Target, an archaeal threonyl-tRNA synthetase editing domain-containing protein: MRFMCWHVDYVKAEPKGAGRSGVIEQGSPIDAGESLLIFANFEKKDELSKQNTVDAVTFEIQKIAAQLKVGTIVLNPFAHLFGDNASPQESAIMLSMLEKSLLDRNFTVKKMSFGIFYELELKAKGHPLSRISRSF

Starting design, a 70-residue minibinder: QKSIIIRIRQSPYDDDEEDREASLALILAEFQFKFGLSDEEVEKLFEEAMKLSGPGMNKFLKKIYNELSQ

A model of the two together, with the target as the first chain:
């Protein structure tokens, strides 16, 4: 698993239709203020140890969130962080596990739906800790 | 270092050109921030990467990351 974590002033996501699959699901709009935007890329190796991977990722997000004093997490499924990607189905499972893990720790959590075209607008902060990458 | 506003269309795991373009823009924005790239350097990397396939783009970006980390 790999992620990019961006400390943002806001992120807005509007569902605009089906992606390449041609399927349109009723994705909810996201409108979040100050948050940690997590571009989450689950890898093939994570499929063998899902809960251990999710626990490690949750711990690291908690550390970043405590440092930055941010209580809102926005999860964005991502597929381009130089890894051997998990299947779409397995990635969706692990992203939902991560969502639950963060909710259990009293974060406000928003998640972009899988298989939906979103128009994103975000304002990323520019301080030294505003963009953090991790690998697991 | 400076804040940035990004407007993109994204559909993760659909493996299409529009999602690849959006992902590339995000990755290069992180490279620019981490390594202090100029807007011109980012534009050149973007143009070169967009000529590649999905796997080719990932290999190219990994190469650039390693070179910039030296």
């Amino acid at each position: 698993m790999r992620f990019m974590c961006w400390h943002v002033d806001y992120v807005k996501a509007e569902p605009k239709g089906a992606g390449r699959s041609g399927v349109i699901e009723q994705g909810s709009p996201i409108d979040a203020g100050e948050s940690l935007l997590i571009f989450a890329n689950f890898e093939k190796k994570d499929e063998l140890s899902k809960q251990n991977t999710v626990d490690a990722v949750t711990f690291e997000i908690q550390k970043i969130a405590a440092q930055l004093k941010v209580g809102t997490i926005v999860l964005n499924p991502f597929a381009h962080l130089f890894g051997d990607n998990a299947s779409p189905q397995e990635s969706a499972i692990m992203l939902s596990m991560l969502e639950k893990s963060l909710l259990d720790r009293n974060f406000t959590v928003k998640k972009m739906s899988f298989g939906i075209f979103y128009e994103l607008e975000l304002k990323a902060k520019g301080h030294p800790l505003s963009r953090i990458s991790r690998s697991f | 270092q400076k804040s940035i506003i990004i407007r993109i269309r994204q559909s993760p795991y659909d493996d299409d050109e529009e999602d690849r373009e959006a992902s590339l823009a995000l990755i290069l924005a992180e490279f620019q921030f981490k390594f202090g790239l100029s807007d011109e350097e980012v534009e050149k990397l973007f143009e070169e990467a967009m000529k590649l396939s999905g796997p080719g783009m990932n290999k190219f970006l990994k190469k650039i990351y390693n070179e910039l980390s030296q």

The site ran along an exposed strand of the target, Y118 to A124, which paired with the binder's first strand through backbone hydrogen bonds. The binder loop that followed placed P12 against target P77, Y13 near target P88, S91 and F114, and D14 beside target G19 and R20. The binder's first helix covered a largely aromatic face formed by target W6, F39, F78, H80 and F82, and its third helix reached F82 as well. All structures here were modelled, and every outcome is a prediction drawn from the computed interface, not a measurement. Each variant was made from, and compared with, the best design up to that point, called the working design.

The first variant was K2D/F33L. Binder K2 had only grazed target K125, G126 and R131, while F33, on the first helix, had rested against G126 and R131. The variant ranked worse than the start. It could not be placed reliably on the target, so there were no new contacts to inspect. Either the charge reversal or the loss of a flat ring beside the arginine could have been responsible.

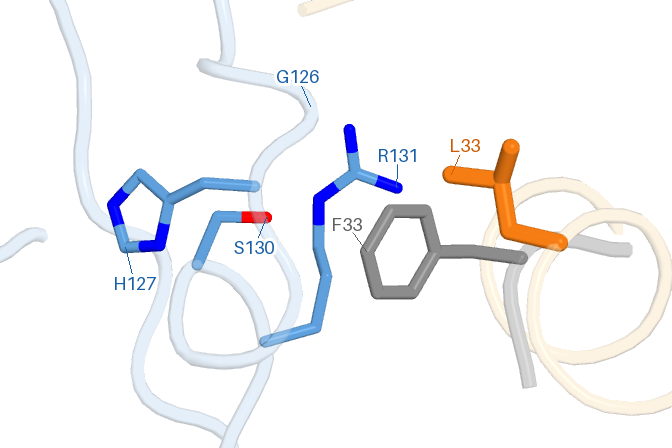
Binder mutation F33L, with the old side chain in gray, the new one in orange, and target G126, H127, S130 and R131 in blue. Here and below, any dashes link polar atoms that lie close in one sampled model; the text goes by what most predictions agree on, which may be fewer bonds.

S3N/D15V altered two binder loop residues: S3, which lay against target K125, and D15, which brushed target R20. Predicted binding was weaker, and the binding mode was uncertain. Neither original residue had an extensive role at the interface, so the contacts did not explain the decline.

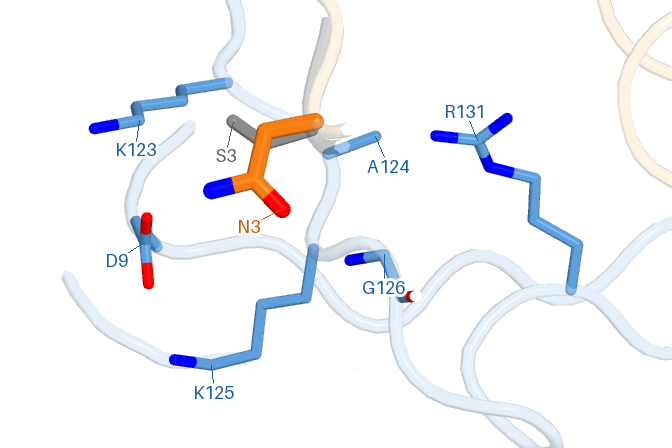
S3N near target D9, K123, K125 and R131.

In I8S/F33M, serine replaced a binder strand residue that met target L120 through both its side chain and a backbone hydrogen bond, and methionine replaced the ring beside target G126 and R131. This variant scored far below the start. No dependable complex emerged. A hydroxyl may have been a poor neighbour for the target's leucine, and flexible methionine a poor substitute for a rigid ring, but the two effects could not be separated.

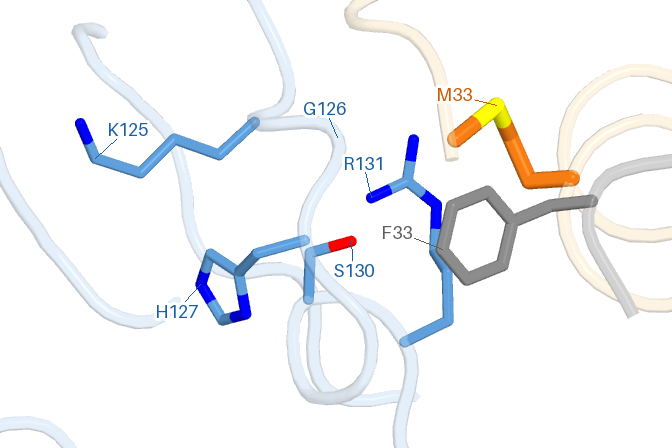
F33M beside target G126, H127, S130 and R131.

I8A/D16T changed the same partner of target L120, together with binder D16, a loop residue in faint contact with target R20 and F117. The pair ranked better and became the working design. Binder A8 kept the backbone hydrogen bond to L120 while giving up the side-chain contact, and T16 settled against F117. Strand pairing evidently did not need a large side chain at position 8, and neutral threonine may have suited the aromatic ring better than aspartate. Either mutation could have supplied the gain.

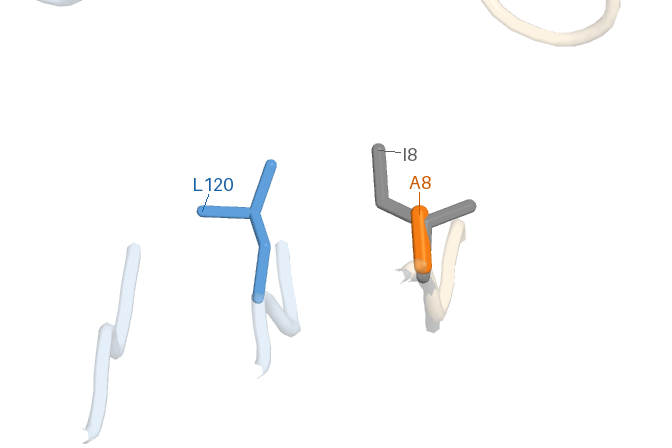
I8A opposite target L120.

Next came I6W/K62H. Binder I6 had nestled against target W6 and L122 and paired with the L122 backbone, and binder K62, on the third helix, had leaned on target F82. Predicted binding was far weaker, with no trustworthy placement of the binder. A plausible cause was that an indole needed more room than the space between the two target residues allowed, although K62H may have contributed.

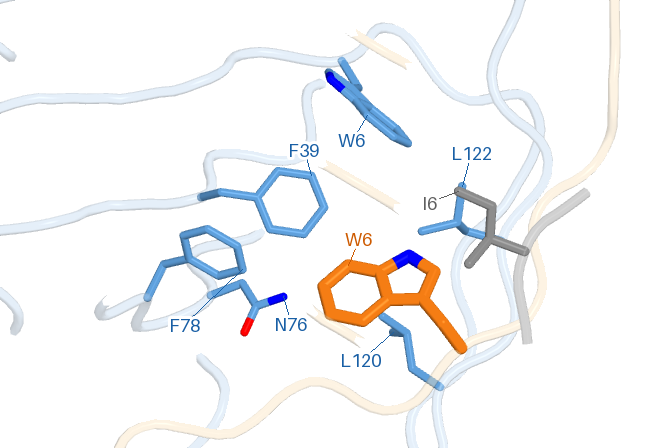
I6W, overlaid on the earlier design's pose, among target W6, F39, F78, L120 and L122.

I4V/L26I exchanged two aliphatic residues. Binder I4 had made a backbone hydrogen bond with target A124, and binder L26 had pointed from the first helix into target W6, F39 and F78. The variant scored far above the working design, and both mutations were carried forward alongside I8A/D16T. V4 and I26 kept the same partners, while binder Q1 gained contact with target H127 and binder Y13 lost one with target N85. Isoleucine may have fitted the aromatic cluster more closely, or valine may have let the N-terminus settle, but such modest shifts did not account for the size of the gain.

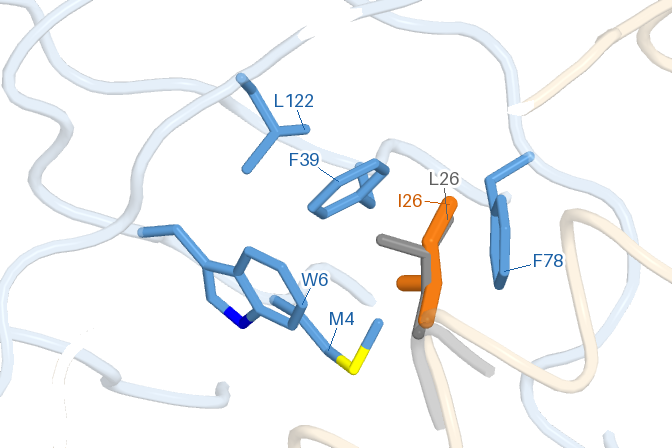
L26I facing target M4, W6, F39, F78 and L122.

S3E/S11H changed the residues flanking the binder's first strand, where S3 touched target K125 and S11 touched target F117. It ranked worse. Both contacts survived, and binder E3 formed a salt bridge with target K123, but it also came close to target D9. Binder Q1 left target H127 and P128, and the salt bridge from binder R9 to target E119 broke. Repulsion from D9, together with these losses, probably outweighed the new ion pair.

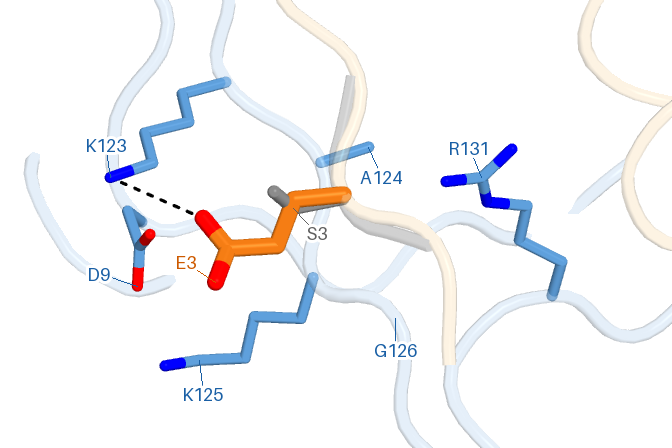
S3E with target D9, K123 and K125 nearby.

S11H/E30N combined the same mutation beside target F117 with one at binder E30, which had touched target M4 and hydrogen-bonded to target W6 and S133. Predicted binding was about unchanged, and the working design stayed as it was. Binder H11 still met F117, and N30 kept M4 and W6 but lost S133. Elsewhere, binder D14 reached target F117 and binder F33 reached target H127, while Q1 lost its contacts. These changes may have cancelled out. The result also pointed to S3E as the likelier liability in the previous variant.

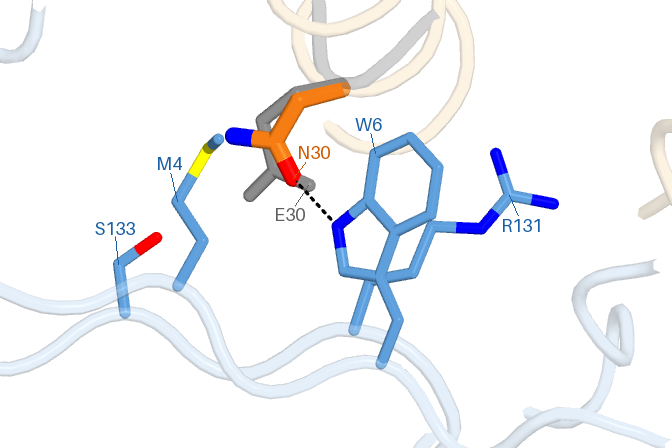
E30N among target M4, W6, R131 and S133.

P12A/S23A put alanine at binder P12, in the loop against target P77, and at binder S23, on the helix against target F78 and H80. The variant scored below the working design. Both alanines retained those partners and A12 added target F114, but binder N58 lost its hydrogen bond to H80. Proline restricts the backbone, so removing it may have loosened the loop that presented binder Y13.

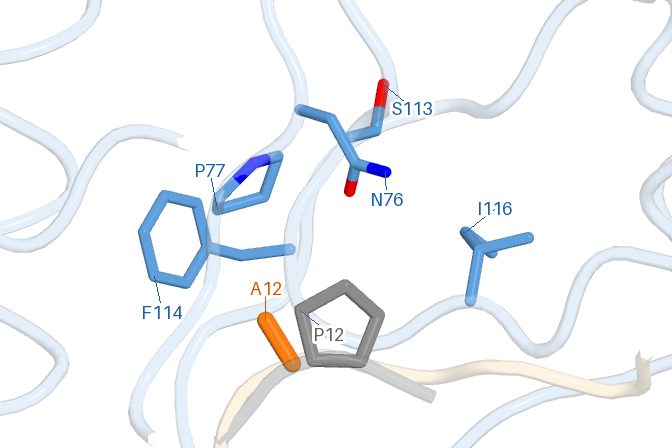
P12A next to target N76, P77, F114 and I116.

P12A/N58E again replaced the proline facing target P77, this time along with the third-helix asparagine that hydrogen-bonded to target H80. Predicted binding was weaker. Binder E58 kept that bond and A12 again reached target F114. New hydrogen bonds joined binder S11 to the target I116 backbone and binder S23 to H80, while binder K62 left target F82. Two declines sharing P12A suggested that the proline mattered more than the added contacts, though it was never mutated alone.

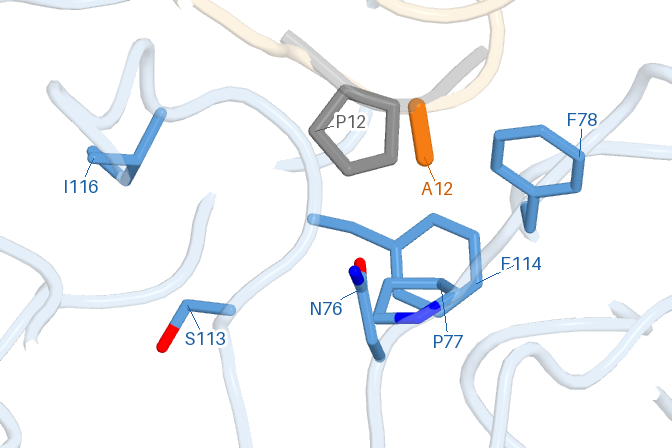
P12A with target P77, F78, S113 and F114.

E30I/F33H changed two residues a turn apart on the binder's first helix. E30 had contacted target M4 and hydrogen-bonded to target W6 and S133, and F33 had covered target G126 and R131. The variant ranked far worse. Binder I30 made nonpolar contact with target M4, W6 and F78 but neither hydrogen bond, and H33 kept only R131. Binder I26 lost target W6, binder S23 lost target F78, and the binder's R9 salt bridge broke, although binder Y65 gained target F82. The helix seemed to have shifted, perhaps for lack of a polar anchor at position 30.

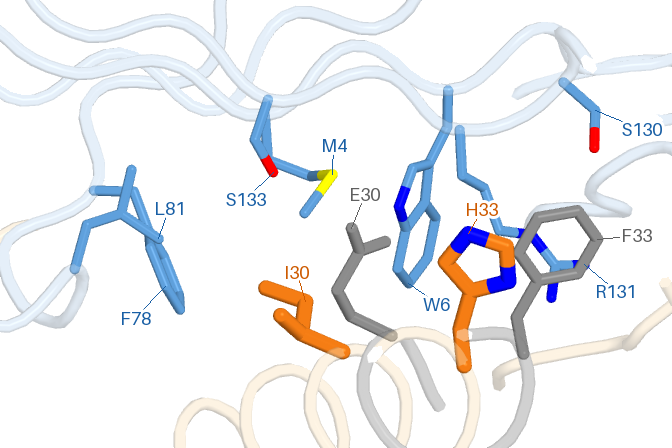
E30I/F33H over target M4, W6, F78, R131 and S133.

A8L/S11F enlarged binder A8, which met target L120 only through the backbone, and binder S11, which lay on target F117. Predicted binding fell sharply. L8 made side-chain contact with L120, and F11 spread across target A18, G19, G115, I116 and F117. Binder P12 and Y13 also gained contacts, but binder K2, R9 and D14 lost their links to target R131, E119 and G19, respectively. The extra bulk probably displaced the strand and loop, costing more than the added surface returned.

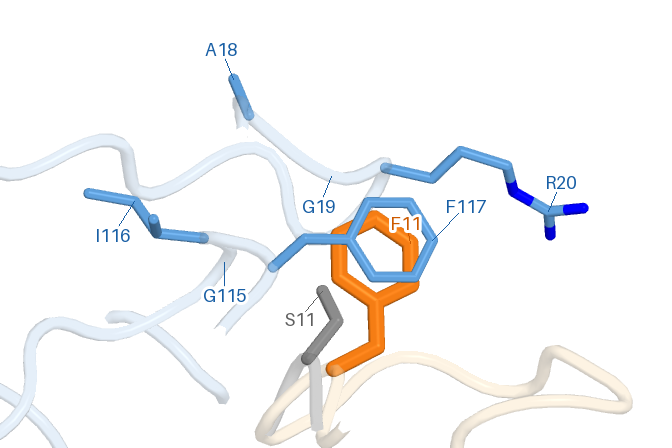
S11F beside target A18, G19, G115, I116 and F117.

R7P/F31L replaced binder R7, a strand residue salt-bridged to target E121, and binder F31, a helix residue resting on target F82. It scored far below the working design and gave no reliable complex. Proline could not form the salt bridge and, with its constrained backbone and missing amide hydrogen, likely distorted the strand. Losing the aromatic pairing with F82 may have added to the cost.

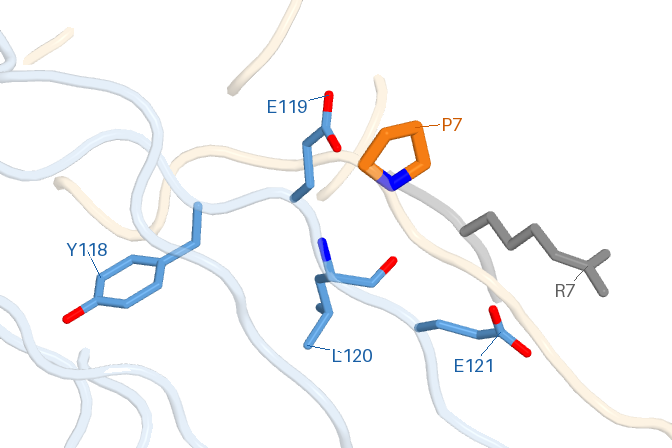
R7P, overlaid on the earlier design's pose, along target Y118, E119, L120 and E121.

D14N/F33Y involved binder D14, which touched target G19 and R20 and hydrogen-bonded to the backbone of R20 and S21, and the binder ring over target G126 and R131. The variant ranked worse. N14 preserved the loop's hydrogen bonds, and Y33 added new ones to target S130 and the backbone of target H127 and P128. However, binder Q1 lost H127 and P128, and binder R9 lost its salt bridge. The hydroxyl may have competed with Q1 for the same target loop, and neutralizing D14 may have reduced attraction to R20.

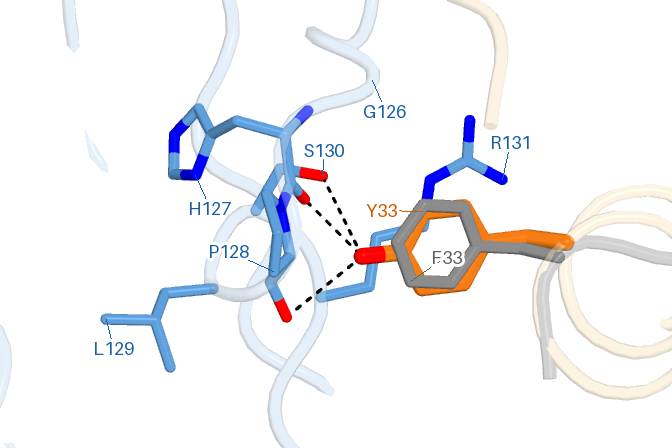
F33Y alongside the target segment from G126 to R131.

I6V/A8Y shortened binder I6, which touched target W6 and L122, and enlarged binder A8, the backbone partner of target L120. Predicted binding was much weaker. Binder V6 still touched L122 but lost its backbone hydrogen bond and the contact with W6, while Y8 kept only the backbone bond to L120. The salt bridges from binder R7 and R9 to target E121 and E119 both disappeared. The strand appeared to have loosened, through too little volume at position 6, too much at position 8, or both.

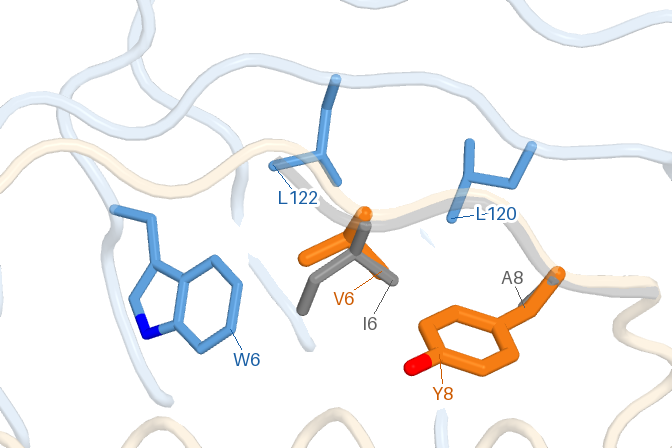
I6V/A8Y opposite target W6, L120 and L122.

Q1N/I6S changed the binder's first residue, which lay against target H127 and P128, and again the isoleucine between target W6 and L122. This pair ranked far worse, and its position on the target was unresolved. Serine was probably too small and polar for that hydrophobic space. Every replacement of binder I6 had accompanied a large decline, though always alongside a second mutation.

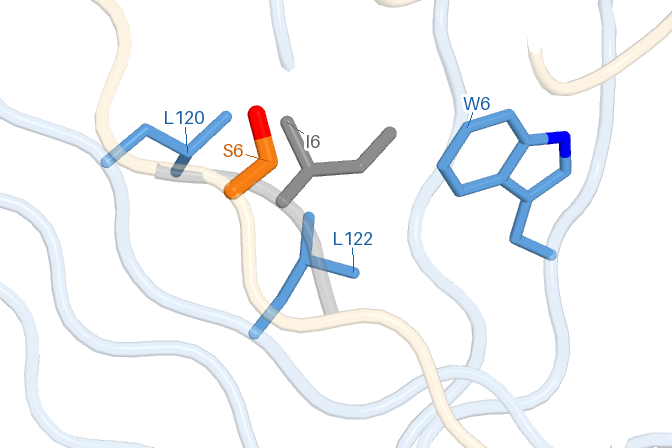
I6S near target W6, L120 and L122.

S3E/T16D placed acids at binder S3, beside target K125, and binder T16, by then in only light contact with target F117. The variant scored far below the working design. Binder E3 again bridged to target K123 while sitting close to target D9, and D16 merely skimmed target R20 and F117. The decline exceeded that of S3E/S11H, suggesting that threonine at position 16 was useful, although its sparse contacts did not show why.

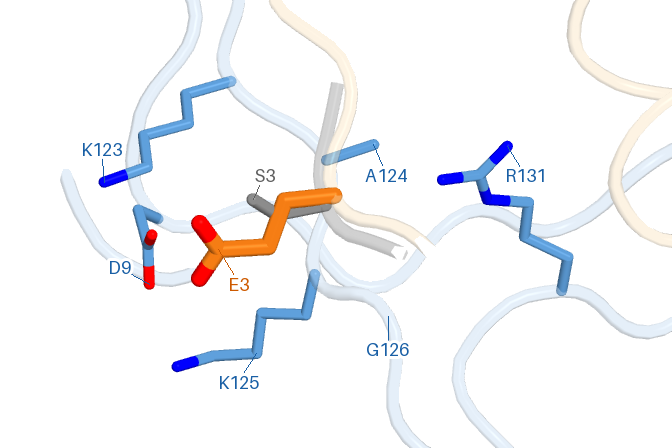
S3E amid target D9, K123, A124 and K125.

The best design overall carried I4V/I8A/D16T/L26I. It ranked far better than the start, and its interface was predicted with confidence.

Final design: QKSVIIRARQSPYDDTEEDREASLAIILAEFQFKFGLSDEEVEKLFEEAMKLSGPGMNKFLKKIYNELSQ

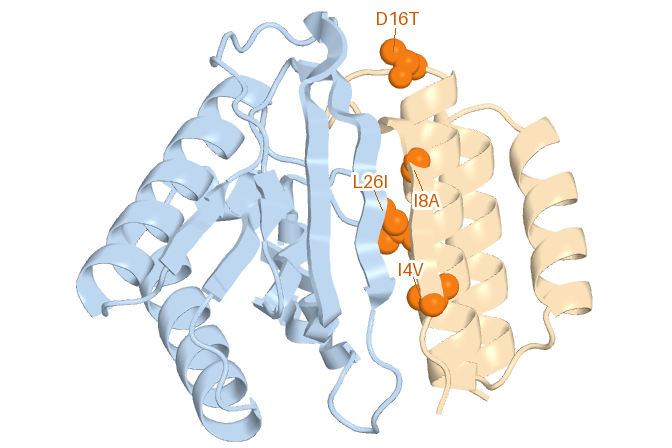
The final complex, with the target in pale blue, the binder in pale orange, and the I4V/I8A/D16T/L26I side chains as orange spheres.

Taken together, the predictions favored an undistorted binder strand paired with target Y118 to A124. On that strand they favored valine at position 4, isoleucine at 6 against target W6 and L122, a small alanine at 8, and arginines at 7 and 9 facing target E121 and E119. In the following loop, the best arrangement had a compact residue at 11, proline at 12, the unmutated tyrosine at 13, aspartate at 14 and threonine at 16. The binder's first helix did best with isoleucine at 26 in the target's W6, F39 and F78 cluster, a polar residue at 30 able to hydrogen-bond to target W6, and phenylalanines at 31 and 33 against target F82 and R131. Because mutations came in pairs, each single-position preference remained an inference.

The predictions disfavored proline within the strand, resizing position 6, bulky replacements at 8, acid at 3 near target D9, and every tested substitute for binder F33. Added contacts were a poor guide, since several variants gained hydrogen bonds or nonpolar contacts, disturbed existing ones and ranked worse. The predicted gains came from modest side-chain changes that left the backbone pairing intact.